# Mutations in a minibinder against YceD

The target is large ribosomal RNA subunit accumulation protein YceD from Cardiobacteriaceae.

Target sequence: MRPLATQAPQFIDPWNFAQGRKTLCATLPLCDTQEVKQWVKKDDVVSFHIKGMIDEYRQPHLMGSFALTLTLQCQRCLNAMQWPLEHEFDYVLIRDETQEDKVEGNSETLICTENTMDLVWFLEEEILLAMPMIAKHDNCLPPAHVNEKLPSSEHPFAALKEMMKSKEQP

Starting binder sequence: GSKFEEAYDKIEEVLEKVIEEGSEEDMIKAPSKINEVLESYGISLEEFVKNYPGFELNYLGFLKRVKKLKKYFQ

The two are predicted to dock like this:
Amino acid sequence: MRPLATQAPQFIDPWNFAQGRKTLCATLPLCDTQEVKQWVKKDDVVSFHIKGMIDEYRQPHLMGSFALTLTLQCQRCLNAMQWPLEHEFDYVLIRDETQEDKVEGNSETLICTENTMDLVWFLEEEILLAMPMIAKHDNCLPPAHVNEKLPSSEHPFAALKEMMKSKEQP
Amino acid sequence: GSKFEEAYDKIEEVLEKVIEEGSEEDMIKAPSKINEVLESYGISLEEFVKNYPGFELNYLGFLKRVKKLKKYFQ
Repeated sequence: MRPLATQAPQFIDPWNFAQGRKTLCATLPLCDTQEVKQWVKKDDVVSFHIKGMIDEYRQPHLMGSFALTLTLQCQRCLNAMQWPLEHEFDYVLIRDETQEDKVEGNSETLICTENTMDLVWFLEEEILLAMPMIAKHDNCLPPAHVNEKLPSSEHPFAALKEMMKSKEQP
Repeated sequence: GSKFEEAYDKIEEVLEKVIEEGSEEDMIKAPSKINEVLESYGISLEEFVKNYPGFELNYLGFLKRVKKLKKYFQ
């Protein structure tokens, strides 16, 4: 039996990570997430690799990948479906939005005003950004007895309601 | 079908167009189009999520992508 990957720290300094060309290969419990925890098993983890790097333009990067399996609901048949999710990321670190115009290359930016980053928050954001827009089996039918009462969802609507009320600052 | 099924079909149509065309502008406009569909059927998003609970997490992820794209176009 292989040893499990190292448990991740709660926080990293992304600037020191990039400048020092550090690496981290670890797992994080998904039960510590705010939204994703509702769609995974209690003991599920995200596996990830993060690498700091300085590119040819001397820009600091935070790059890597993650992998997990979500239990999503098929929007046609309403049954559970397993959704393996793998994604890579590569961010140029900037201190604020005013630096976006100065970024060289094709990499996306990550605004890191502080010298500390919550790793659970970062990975949950990446997971949510990588989610499919529509989850359906290729070949399934709507539920039999579609007029039967279905159990009420126990998941709160709060996160969606807050997102729809949010406005960007001018 | 029911108003929820009709609304779902139209919402899926909006999202499939975004997936097929891949335009960032279409992605940014999709939330308002989805709200218009729900309003045309007299359905709140909360009611819709109760009928399609799997929509909640997927749509949350989509809205975060839209917010990120708006930041890059500002």

All structures and binding effects here are computed predictions, not experimental measurements.

## Y59I/K67P

In helix 4 of the starting binder, the first baseline, Y59 rests on target L160 and K67 on target M163. Predicted affinity goes down with Y59I/K67P, and the mutant is dropped. It has no reliable bound pose. Proline probably disrupts the helix, although its effect cannot be separated from that of Y59I.

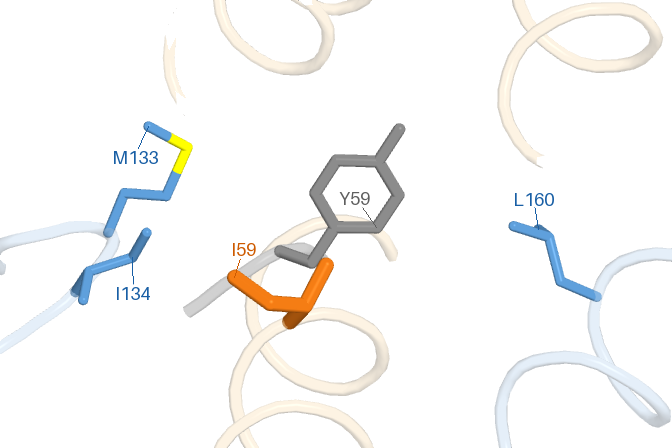
Y59I near target M133, I134 and L160, with the old side chain gray, the new one orange and target residues blue. Only one of the repeated predictions is pictured each time, with dashes for its possible hydrogen bonds; the description keeps to bonds found in a majority of the models.

## F62L

Binder F62, also in helix 4, lies against target M133. For the F62L mutant, predicted affinity rises, making it the baseline. L62 only grazes M133. Binder E12 gains a hydrogen bond to target Q75, while some packing on target F157 and L160 disappears. The smaller side chain may let the binder settle differently, but the contacts do not clearly explain the gain.

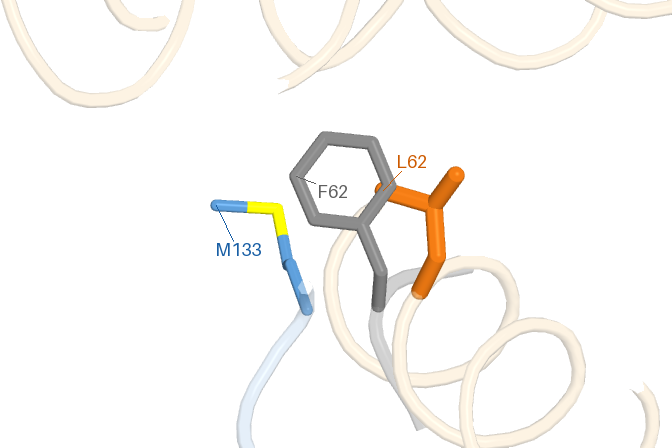
F62L beside target M133.

## N58M/R65F

In helix 4, N58 skims the target loop from M131 to A135, and R65 hydrogen-bonds to the backbone of target L129 and M131. N58M/R65F greatly weakens modelled binding and is discarded. No dependable pose emerges. A plausible cause is that phenylalanine cannot donate hydrogen bonds to backbone carbonyls, though methionine may contribute.

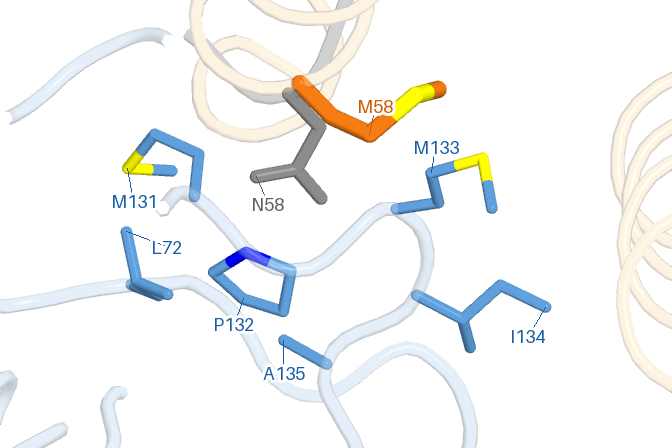
N58M with target L72 and the loop from M131 to A135.

## D9N/L60K

D9 in helix 1 has no lasting target contact, while L60 in helix 4 leans on target E35. D9N/L60K reduces predicted target engagement, so the baseline stands. N9 still lacks a partner, and K60 adds a salt bridge to E35, but binder E12 loses target Q75. The new ion pair may not repay the cost of partly burying a charge.

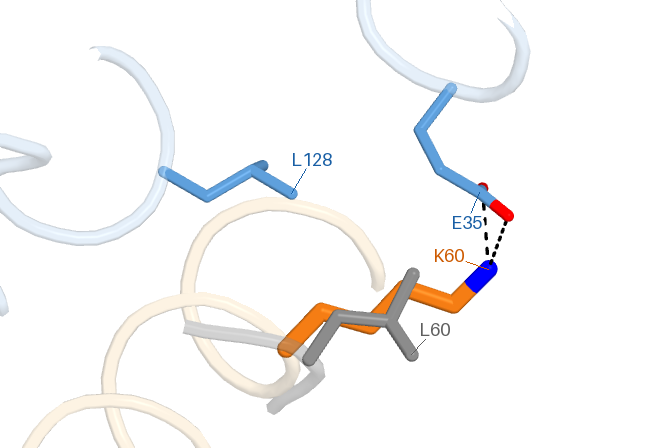
L60K near target E35 and L128.

## L62A/K64L

Binder L62 lightly touches target M133, while K64 lies across target E125, L128 and L129 and forms a salt bridge with E125. The L62A/K64L mutant is expected to bind far less avidly than the baseline and is set aside. Its placement is uncertain. Leucine cannot replace the ion pair, and alanine offers little packing surface, so either could be responsible.

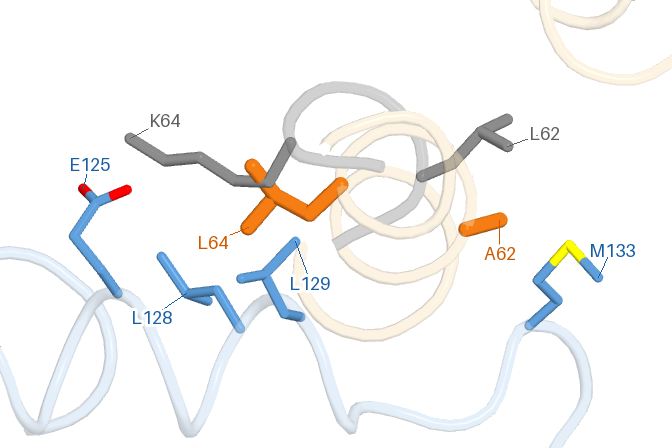
K64L and L62A with target E125, L128, L129 and M133.

## K64Y/R65F

Binder K64 pairs with target E125, and its neighbour R65 bonds to the target backbone at L129 and M131. Predicted affinity goes sharply down with K64Y/R65F, leaving the baseline unchanged. The mutant finds no convincing pose. Two bulky rings replace two flexible cations, probably sacrificing both polar anchors.

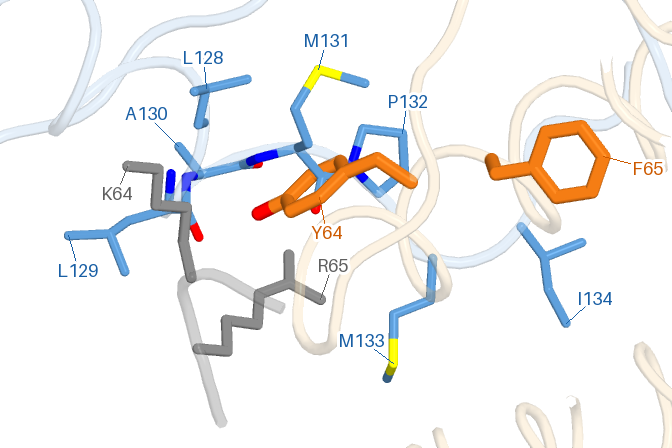
R65F and K64Y along target residues L128 to I134.

## Y8S/Y72K

Y8 in helix 1 packs against target Q75, and Y72 in helix 4 brushes target E100, E108 and T109. For Y8S/Y72K, predicted affinity stays about level, and the baseline is retained. S8 scarcely reaches Q75, and K72 has no stable partner. Binder L60 gains target L128, while binder E12 and R65 lose hydrogen bonds to target Q75 and L129, respectively. Neither tyrosine seems essential here.

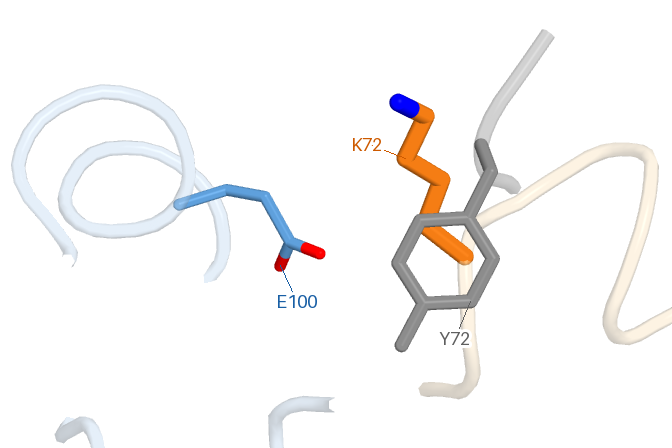
Y72K near target E100.

## E56K

E56 in helix 4 sits close to the like-charged target E35. E56K greatly weakens modelled binding and is rejected. No trustworthy pose results. Charge reversal might have relieved a repulsion, so this contact does not explain the loss, and a single nearby charge proves a poor guide.

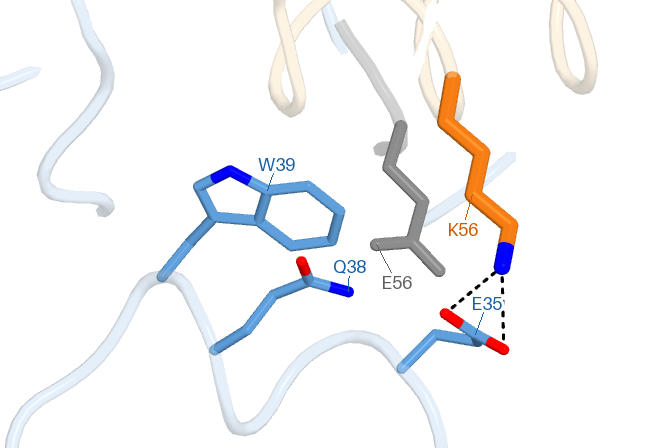
E56K with target E35, Q38 and W39.

## E20K/R65K

E20 in helix 1 makes no persistent contact, while binder R65 bonds to the backbone of target L129 and M131. E20K/R65K improves predicted target engagement and becomes the baseline. K65 keeps the M131 bond and packs against L129, and K20 has no steady partner. Binder L45, E46 and E56 gain packing on target M164, F157 and L160, respectively. Lysine at 65 may allow closer seating, though a longer-range charge effect from K20 is also possible.

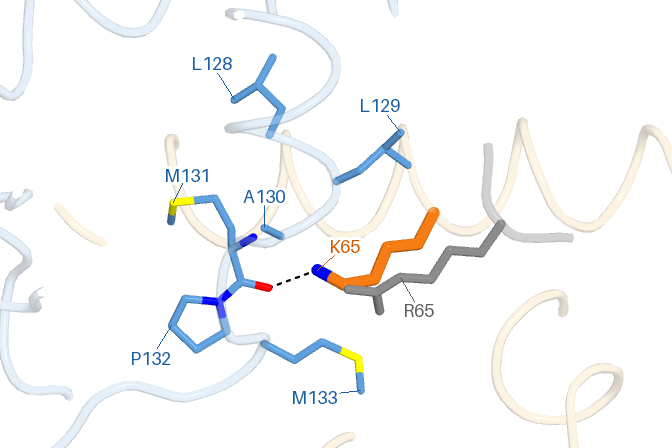
R65K along target residues L128 to M133.

## E12D/Y52R

E12 in helix 1 forms a salt bridge with target K136, and Y52, in the loop before helix 4, rests on target L78. The E12D/Y52R mutant is expected to bind more avidly and is carried forward. D12 preserves the bridge. R52 keeps the L78 contact, packs against target Q75 and hydrogen-bonds to its backbone and side chain. These additions plausibly outweigh binder L60 losing target M163, although neither mutation is tested alone.

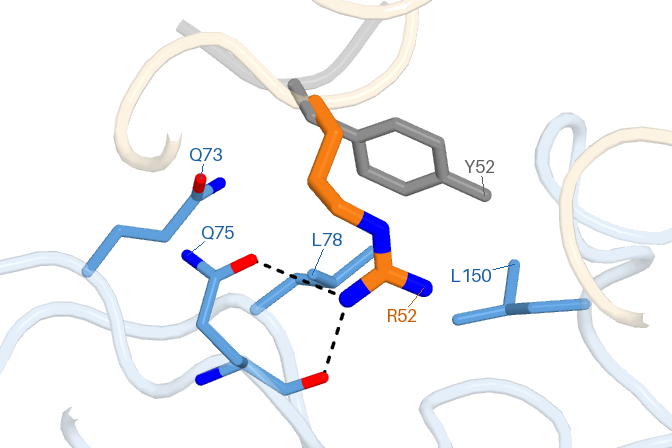
Y52R among target Q73, Q75, L78 and L150.

## D12E/N58L

Binder D12 pairs with target K136, while N58 now bonds to the backbone of target P132 and touches M133. Predicted affinity goes up with D12E/N58L, which becomes the baseline. E12 retains the bridge and adds packing on target I134 and K136. L58 trades its hydrogen bond for packing against target Q75, P132 and A135, and binder L15 reaches target M133. Fuller coverage of this loop probably compensates for contacts lost by binder E16 and Y72.

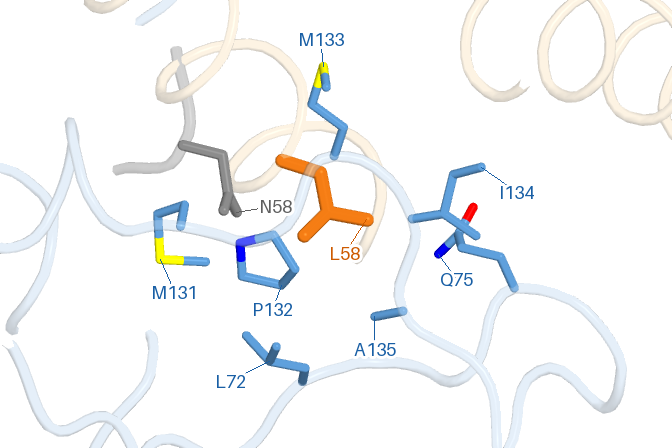
N58L with target L72, Q75 and the loop from M131 to A135.

## E16L/F55V

E16 in helix 1 grazes target I134 and K136, and F55 in helix 4 skims target Q73 and Q75. For E16L/F55V, predicted affinity falls steeply, and the baseline holds. L16 packs against I134, while V55 hardly meets Q75. The binder shifts, gaining contacts along helix 4 but losing the packing of V18, I19 and R52 on target M133, I134 and Q75, respectively. Local gains seem to come at the expense of the overall fit.

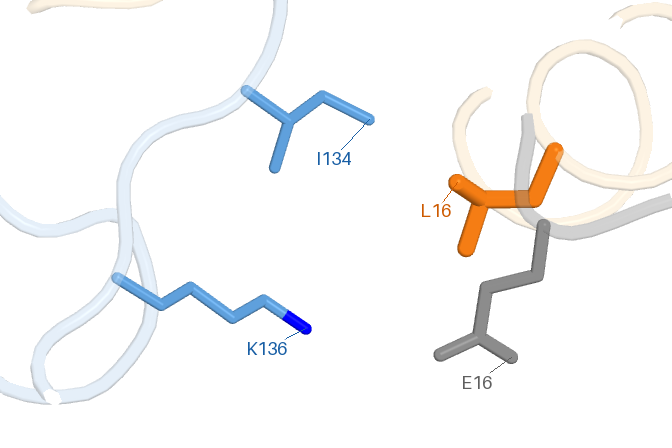
E16L beside target I134 and K136.

## V49F/K68R

V49 in helix 3 touches target P156. K68 in helix 4 hydrogen-bonds to target Y91, pairs with E108 and rests on L129. V49F/K68R leaves modelled binding much as it is and is not adopted. In a shifted pose, R68 keeps those partners and adds a salt bridge to target E126, whereas F49 loses steady contact. The gain and loss may cancel.

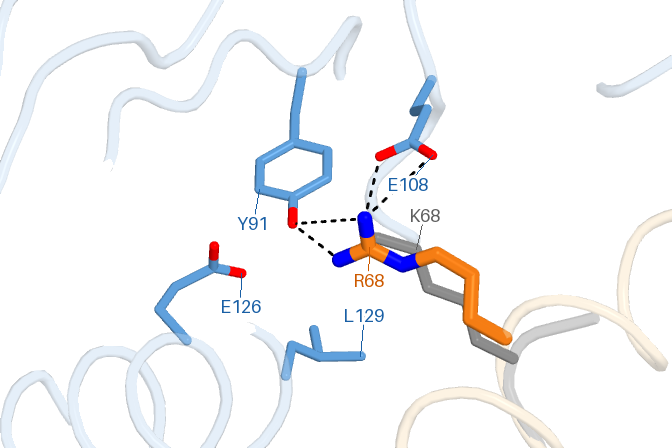
K68R among target Y91, E108, E126 and L129.

## E12D/R52Y

Binder E12 engages target I134 and K136, while R52 hydrogen-bonds to target Q75 and lies against L78. E12D/R52Y severely reduces predicted target engagement and is discarded. No reliable pose remains. Losing arginine's bonds to Q75 is a likely factor. Yet D12 and Y52 each appear in earlier baselines, so the cost probably depends on their combination or on leucine now occupying position 58.

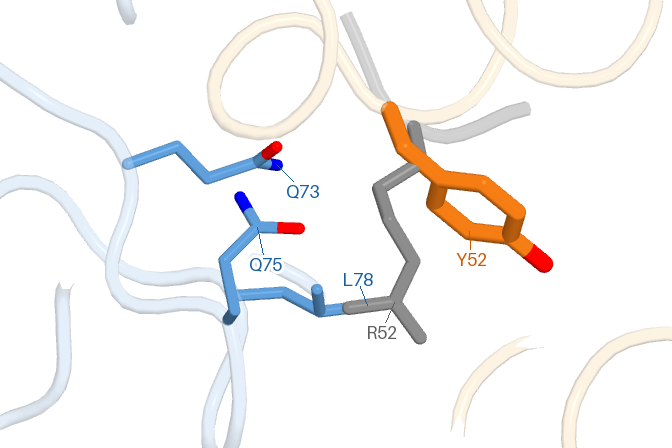
R52Y with target Q73, Q75 and L78.

## V18R/K64P

V18 in helix 1 covers target M133. Binder K64 pairs with target E125 and packs along L128, L129 and M163. The V18R/K64P mutant is expected to bind much less avidly than the baseline and is dropped. Its bound position is unresolved. Proline removes the salt bridge and probably distorts helix 4, while arginine brings charge to a nonpolar contact.

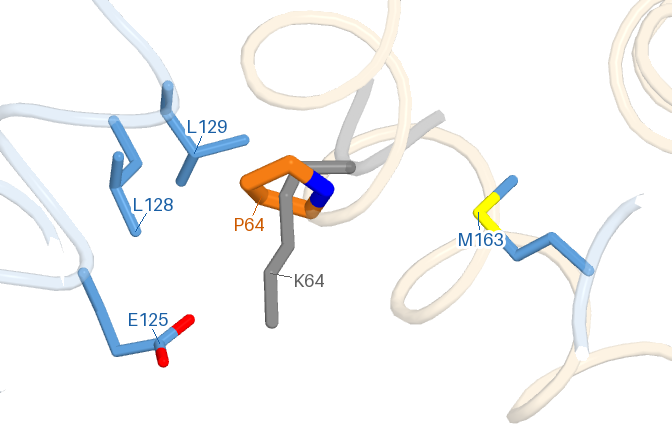
K64P with target E125, L128, L129 and M163.

## P53N

P53, at the start of helix 4, makes only glancing contact with target W39 and Q73. Predicted affinity drops sharply with P53N, so proline stays. The mutant cannot be placed with confidence. Such faint contacts do not explain the loss, but proline's rigid ring may help shape the entry into the helix.

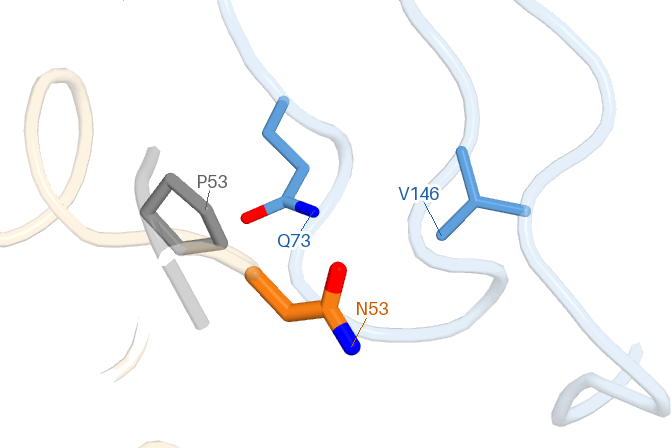
P53N near target Q73 and V146.

## L45Y/K65R

L45 in helix 3 packs against target F157 and M164. Binder K65 touches target L129 and bonds to the backbone there and at M131. For L45Y/K65R, predicted affinity stays roughly level, and the baseline is kept. Y45 has no lasting contact, while R65 reproduces lysine's interactions. Either cation appears to serve at 65, and the packing at 45 seems dispensable in this combination.

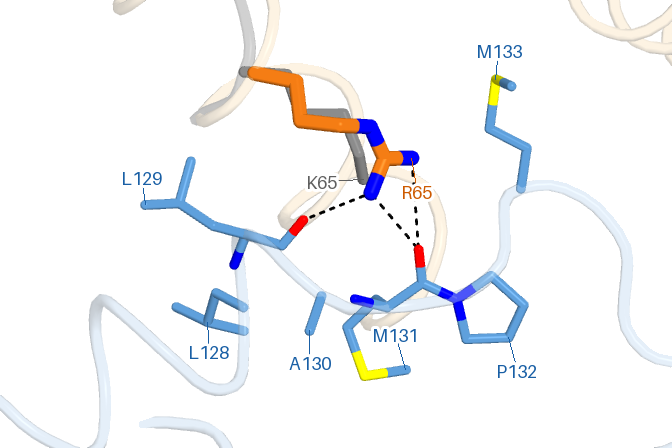
K65R along target residues L128 to M133.

## The final design and what YceD wants from a binder

The best design is the baseline reached with D12E/N58L. It carries E20K/Y52R/N58L/F62L/R65K, with position 12 back at glutamate. It is predicted to bind far better than the starting binder, through a confidently modelled interface.

Final binder sequence: GSKFEEAYDKIEEVLEKVIKEGSEEDMIKAPSKINEVLESYGISLEEFVKNRPGFELLYLGLLKKVKKLKKYFQ

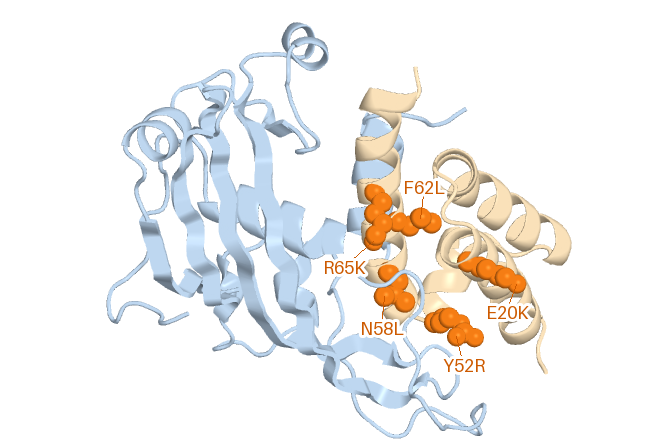
The final complex, with the target pale blue, the binder pale orange and the side chains that differ from the start as orange spheres.

The predictions favor an intact helix 4 with a nonpolar face. Binder L57 meets target W39 and M131, and L58 meets target P132 and A135. Binder Y59, L60 and L63 cover the target helix around L160 and M163. At binder position 62, leucine is preferred to phenylalanine, the only gain traced to a single mutation. From helix 1, aliphatic L15, V18 and I19 cover target M133 and I134.

Around this core, the predictions favor long, charged side chains. Binder K64 pairs with target E125, a cation at 68 with target E108, and binder E12 with target K136. Lysine or arginine at 65 donates hydrogen bonds to the target backbone at L129 and M131, and binder R52 does the same for target Q75.

They disfavor P53N and E56K, even though neither original residue looks important from its contacts when mutated. On the less direct evidence of paired mutations, they also disfavor proline inside helix 4, uncharged residues at 64 or 65, positive charge at 18 or 60, and changes such as E16L/F55V that add local packing while displacing the rest of the binder.